# Fitting an antibody Fv to a DUF4280 protein

The surface this antibody covers on its target, a DUF4280 domain-containing protein from Alphaproteobacteria, consists mostly of loops bordered by strands. It is rich in proline and glycine, with hydrophobic side chains scattered among a few polar ones.

Target sequence: MMVFPILTQLTQLQCPHGIPAMMQPSATKVLIDNGLPMLAGDLASIAGCPFTVPPGKPQPCTTSKFATLSGKVFIEGKPAVLQGVADLGISAEQIPGGPLIYALVQAKVIAS

Starting Fv: VH: QITLKESGPTLVKPTQTLTLTCTFSGFSMSENGAIMSWIRQPPGKALEWLASIGWAGLKNYNPSLKSRLTVTKDTSKNQVVLTMTNMDPVDTATYYCARELNILFDYWGQGTLVTVSS VL: DIQMTQSPSSLSTSVGDRVTITCRASQDIAKYLAWYQQKPGKAPKLLIYDATHRESGVASRFSGSGSGTDFTFTISSLQPEDVATYFCQQYALLPYTFGQGTKLEIK

Co-folded model of the target and the binder:
């Protein structure tokens, strides 16, 4: 059985270019490890990513794309967001910049 | 020209604390979002990622070693410092610093062999 | 942690031969796999990233393929200067983890 941590507002997350992302949970009623959980449709925002593509065109990461939702844990009628291998930083044009880097994820509450 | 150089002691006794410094030139960490990492390789064995620190100061540690590791930076000196406590002979390895740009280790220092013995 | 299992552990073959090395991840890592070359006494050199993309300045005889859990690195025609240890690395999730390597020798 594969289980993964539930993401919360306290998750420390950065884009592939080392810029911190700010978690924007929609949840209001439940805390997981002292943080509001991330629910289906929630994003993290990224400001100040300096990434460019040749020949120097700016293509900064601006938001997250979370790929993994719990099939069993629902909060406020929405699946909880789980940490996943295919989670991406993406540009405003919806172009992936690469996988998100998780610096700190709560490990007390895991789900599938 | 991008260069990375590890410096610090090459011989450490068991239980002592290792401090290694990586001095780099030819880029700044804010340029394209560079992350500096420490990776070691015991003789004849696989590389093991230890720690990283980003421009914004976010740190990542290998969980198996987290209680023994500290990574810091001094951006005014283009330096990143690794501290590893309670060294043991199994920690004998070549220690590399490497630049992680767009999550790829594209430039490595030459490495420094650290031997841990009584 | 994501374990990277590499095979074979060593390989001895002739100049001009095709070399194939495989790497298996313990879970799906999408395309987030790199291949490195490490010559004795030297730091690793990045050859392939995102499973299939050759790094700038890397000879065209080096290639990579695969996605998910199974990945392949190929040298289309072995050259004398290709004697080295080759290893994969996943960068989908921390901690970054490496295969133990394949030592490539010439008969």

All structures and effects described here come from structure prediction, and none has been measured. Antibody residues carry H: or L: for the heavy or light chain, target residues have no prefix, and numbering is sequential along each chain. Each candidate is made from the parent, the best design so far, and compared with it.

## H:K59->S

H:K59, in CDR-H2, only grazes A103. With serine in its place, computed binding goes up, and the candidate becomes the parent. The serine has no stable target contact, but H:N60 gains a hydrogen bond to Q14 and H:I35 meets H17, while H:A56 leaves P20. The benefit may come from a small repositioning of the loops.

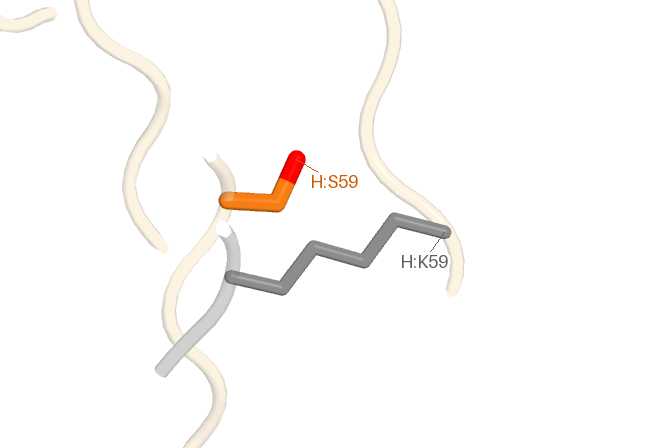
H:K59->S, with the old side chain gray and the new one orange; target residues, blue in close-ups, are too distant to appear here. Only one of the repeated predictions is pictured each time, with dashes for its possible hydrogen bonds; the discussion ignores those that don't recur across predictions.

## H:N102->R

In the parent, H:N102 of CDR-H3 rests against F51. Arginine is predicted to be strongly deleterious and is not kept. The complex cannot be modelled reliably, so the cause is uncertain; the longer side chain may not fit among this parent's neighbouring residues.

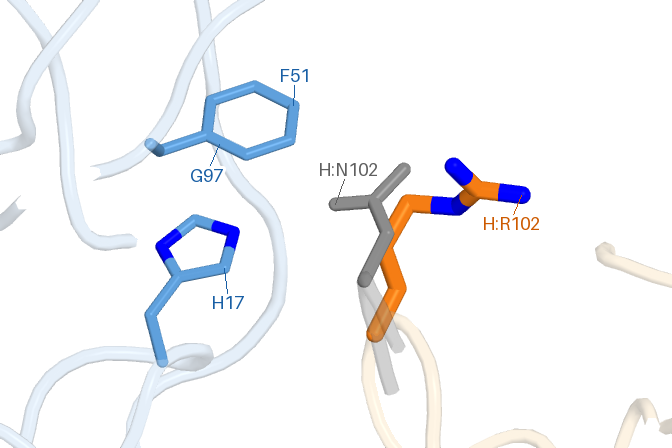
H:N102->R superimposed on the parent's pose, with target H17, F51 and G97.

## L:L94->Y

L:L94, in CDR-L3, makes a hydrophobic contact with I101. The tyrosine candidate scores far below the parent and has no dependable placement. A large ring with a polar tip probably matches I101 less well than leucine does.

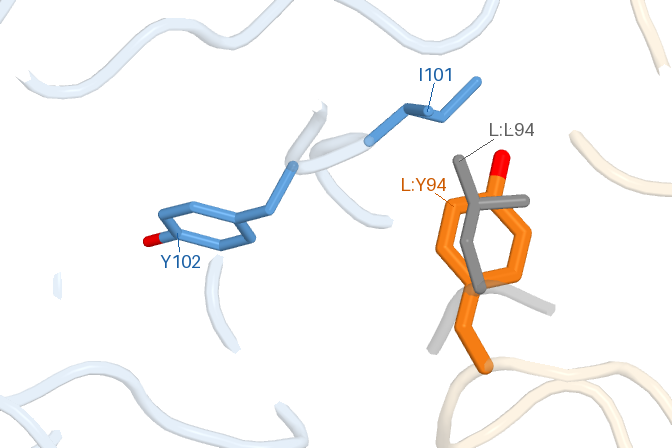
L:L94->Y beside target I101 and Y102.

## H:N32->D/H:I35->K

In CDR-H1, H:N32 hydrogen bonds to T52, including its backbone, and H:I35 lies against H17 and G18. Predicted binding is greatly reduced, and the pose becomes uncertain. Aspartate lacks the amide's hydrogen bond donor, and lysine brings charge to a nonpolar contact. Either could be responsible.

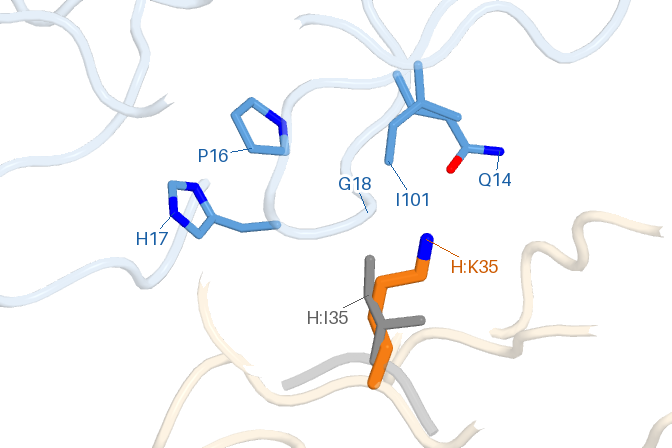
H:I35->K with target Q14, P16, H17, G18 and I101.

## L:Y96->V

L:Y96 of CDR-L3 makes only glancing contact with I101. Valine comes out far behind in the prediction, with no trustworthy pose. So slight a contact does not explain the loss, though the ring may support the loops where the heavy and light chains meet.

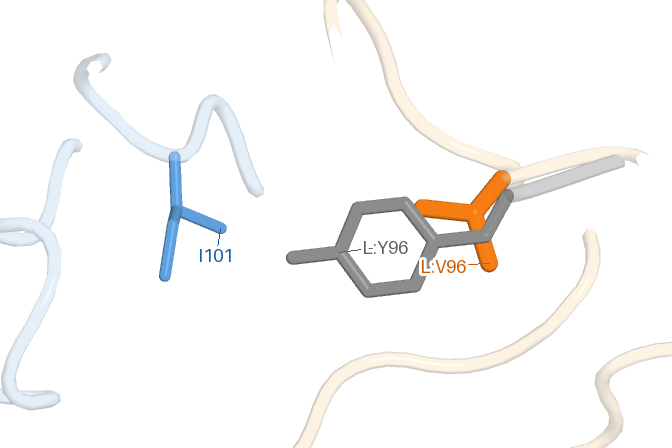
L:Y96->V near target I101.

## H:S30->Y/L:A92->I

H:S30 in CDR-H1 brushes P50, while L:A92 in CDR-L3 sits against V85. Computed binding goes down sharply, and the model finds no convincing arrangement. Both mutations add bulk, so crowding is plausible, but this candidate cannot separate their effects.

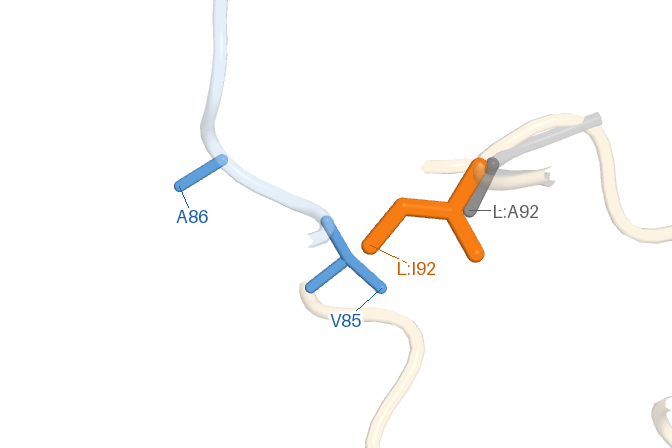
L:A92->I superimposed on the parent's pose, with target V85 and A86.

## H:I103->F

H:I103, in CDR-H3, contacts P16 and P99. Phenylalanine is predicted to be highly deleterious and leaves the docking unresolved. Aromatic rings often stack well on proline, but here there may be too little room.

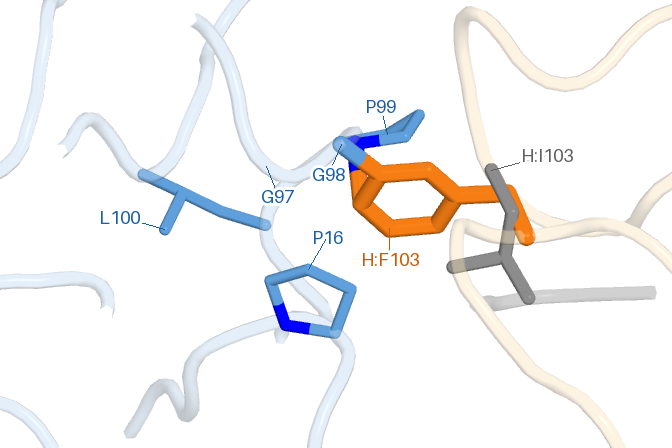
H:I103->F with target P16, G97, G98, P99 and L100.

## H:G33->W/H:I35->G

Within CDR-H1, H:G33 lightly touches H17 and P50, and H:I35 covers H17 and G18. The candidate scores far below the parent, and its contacts cannot be assigned with confidence. Tryptophan may crowd the target loops, glycine at H:35 may give up useful packing, or both may apply.

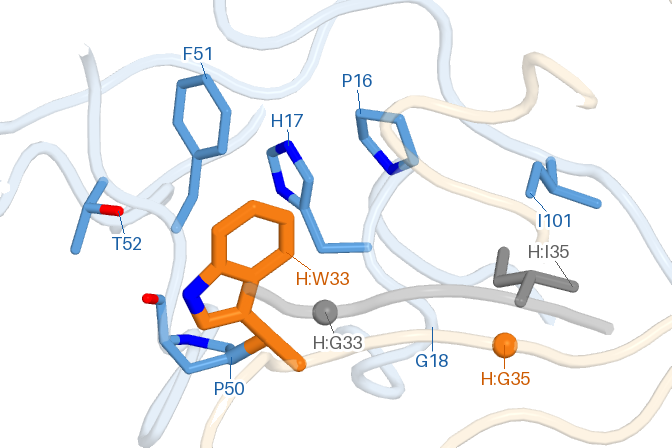
H:G33->W/H:I35->G among target residues including H17, G18, P50 and F51.

## H:I103->G/L:Y32->F

H:I103 lies against P16 and P99, and L:Y32 of CDR-L1 also meets P99. Predicted binding is improved, and both mutations pass into the parent. Phenylalanine keeps the P99 contact, whereas glycine makes no lasting contact. H:N102 leaves F51 and gains a hydrogen bond to the backbone of G97. Removing the isoleucine may let CDR-H3 settle differently, although losing the tyrosine hydroxyl could also contribute.

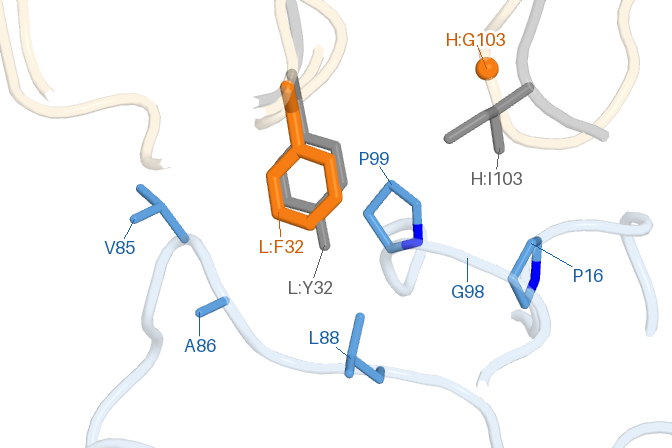
H:I103->G/L:Y32->F with target P16, V85, A86, L88, G98 and P99.

## H:I35->L/H:N102->R

H:I35 contacts H17 and G18, while H:N102 now hydrogen bonds to H17 and the G97 backbone. The pair comes out ahead in the prediction and is carried forward. Leucine retains the contacts with H17 and G18. Arginine gives up the hydrogen bonds to lie along G98, and H:L101 loses contact with F51.

The same arginine was strongly disfavoured in an earlier parent, so its effect appears to depend on context. Glycine at H:103 or leucine at H:35 may make room for it, but neither new mutation can be credited alone.

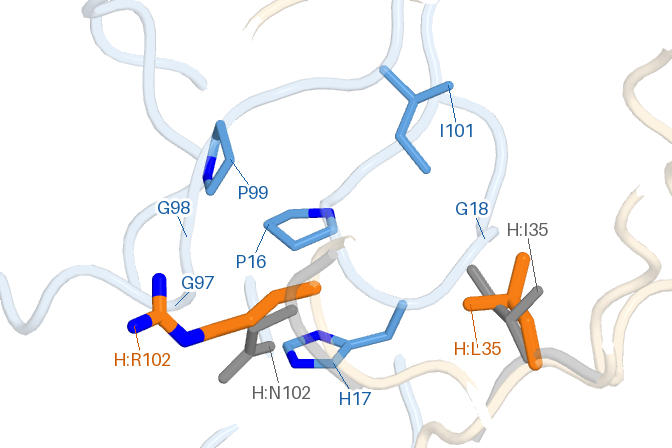
H:I35->L/H:N102->R with target residues including H17, G18, G97 and G98.

## L:I29->L

L:I29, in CDR-L1, is just within reach of V85. Leucine is predicted to be neutral, and the parent stays as it is. The contact remains marginal, as might be expected of a conservative exchange at the edge of the interface.

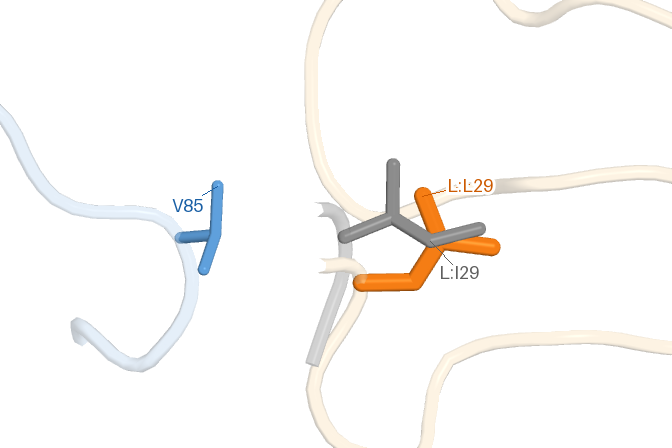
L:I29->L near target V85.

## H:G33->Y

H:G33 skims H17, P50 and F51 in this parent. With tyrosine, computed binding goes down steeply. The ring makes only faint contact with H17 and P50, so it adds bulk without firm packing. Together with the tryptophan candidate, this suggests that the loop needs glycine's small size or backbone freedom.

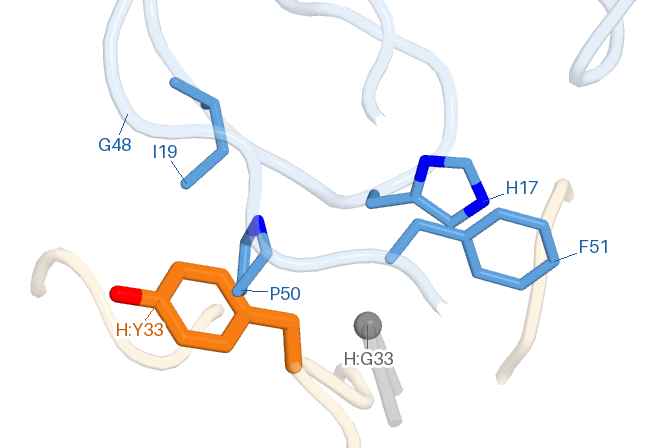
H:G33->Y with target H17, I19, G48, P50 and F51.

## H:L35->K/L:D28->M

H:L35 rests on H17 and G18, while L:D28 of CDR-L1 scarcely reaches V85. Predicted binding is reduced, and neither mutation is kept. Methionine stays peripheral, and lysine only brushes Q14, P16, H17 and I101. L:F32 gains contact with A86, but H:N60 loses its hydrogen bond to Q14. Charge probably suits H:35 poorly, though both lysine candidates carry a second mutation.

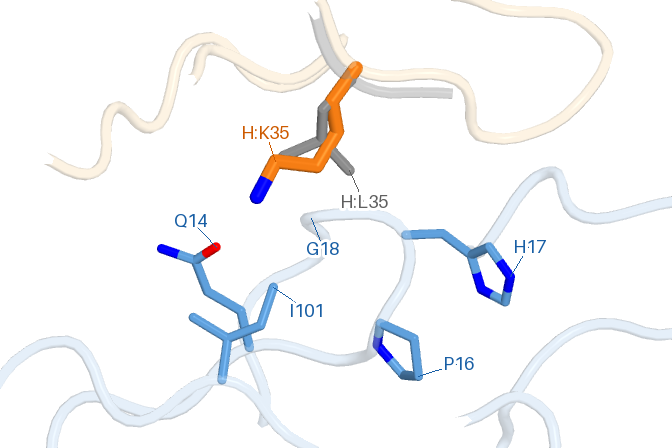
H:L35->K with target Q14, P16, H17, G18 and I101.

## L:Y91->R/L:Y96->F

These CDR-L3 tyrosines have slight contacts, L:Y91 with P99 and L:Y96 with I101. The candidate comes out far behind in the prediction and cannot be placed reliably. Target contacts explain little here. The added charge or the missing hydroxyl might disturb the antibody's own loop packing.

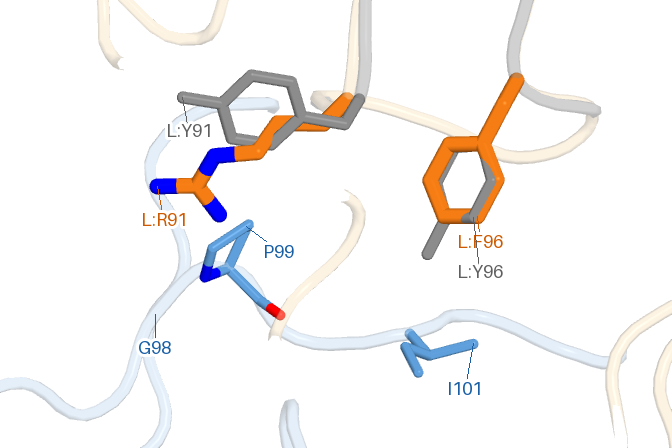
L:Y91->R/L:Y96->F superimposed on the parent's pose, with target G98, P99 and I101.

## L:A92->I

L:A92, which sits against V85, is now mutated alone. Predicted binding is greatly reduced. Isoleucine keeps V85 and reaches P99, but the neighbouring L:L93 loses its contact with V85. The branched side chain may push the loop out of position, so a new contact need not be a net gain.

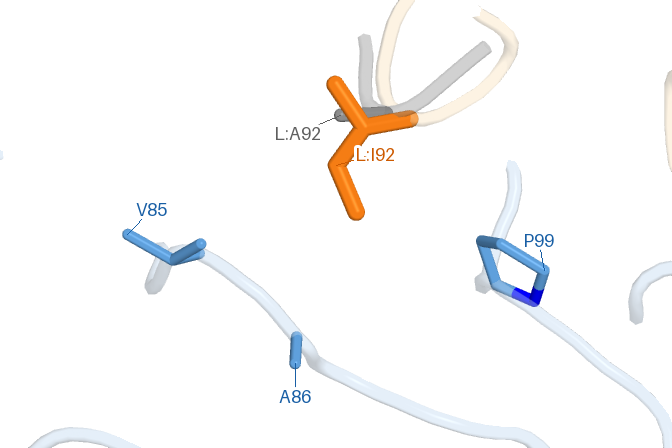
L:A92->I with target V85, A86 and P99.

## H:I35->L/H:K59->S/H:N102->R/H:I103->G/L:Y32->F

The best design carries these five mutations. It scores far above the starting Fv, and its interface is predicted with confidence.

Final Fv: VH: QITLKESGPTLVKPTQTLTLTCTFSGFSMSENGALMSWIRQPPGKALEWLASIGWAGLSNYNPSLKSRLTVTKDTSKNQVVLTMTNMDPVDTATYYCARELRGLFDYWGQGTLVTVSS VL: DIQMTQSPSSLSTSVGDRVTITCRASQDIAKFLAWYQQKPGKAPKLLIYDATHRESGVASRFSGSGSGTDFTFTISSLQPEDVATYFCQQYALLPYTFGQGTKLEIK

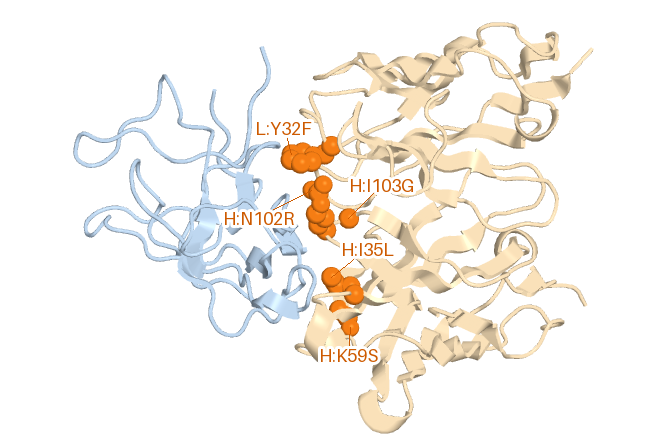
The final complex, with the target pale blue, the antibody pale orange and the side chains that differ from the start as orange spheres.

Against this target, the predictions favour close nonpolar packing supported by hydrogen bonds. In the heavy chain, an aliphatic residue at H:35 covers H17 and G18, H:L58 meets Q14 and P20, and the long side chain of H:R102 lies on G98. The amide of H:N60 bonds to Q14, and the backbone of H:E31 to T52. In the light chain, an aromatic ring at L:32 meets P99, the small L:A92 shares V85 with L:L93, and L:L94 contacts I101.

The predictions also favour small residues beside these contacts: glycine at H:33, serine at H:59 and, in combination with L:F32, glycine at H:103. They argue against added bulk at H:33, H:103, L:92 and L:94, against replacing L:Y96 and, less certainly, against lysine at H:35. Arginine at H:102 is favoured only in company with the other retained mutations, so it is best judged together with its neighbours.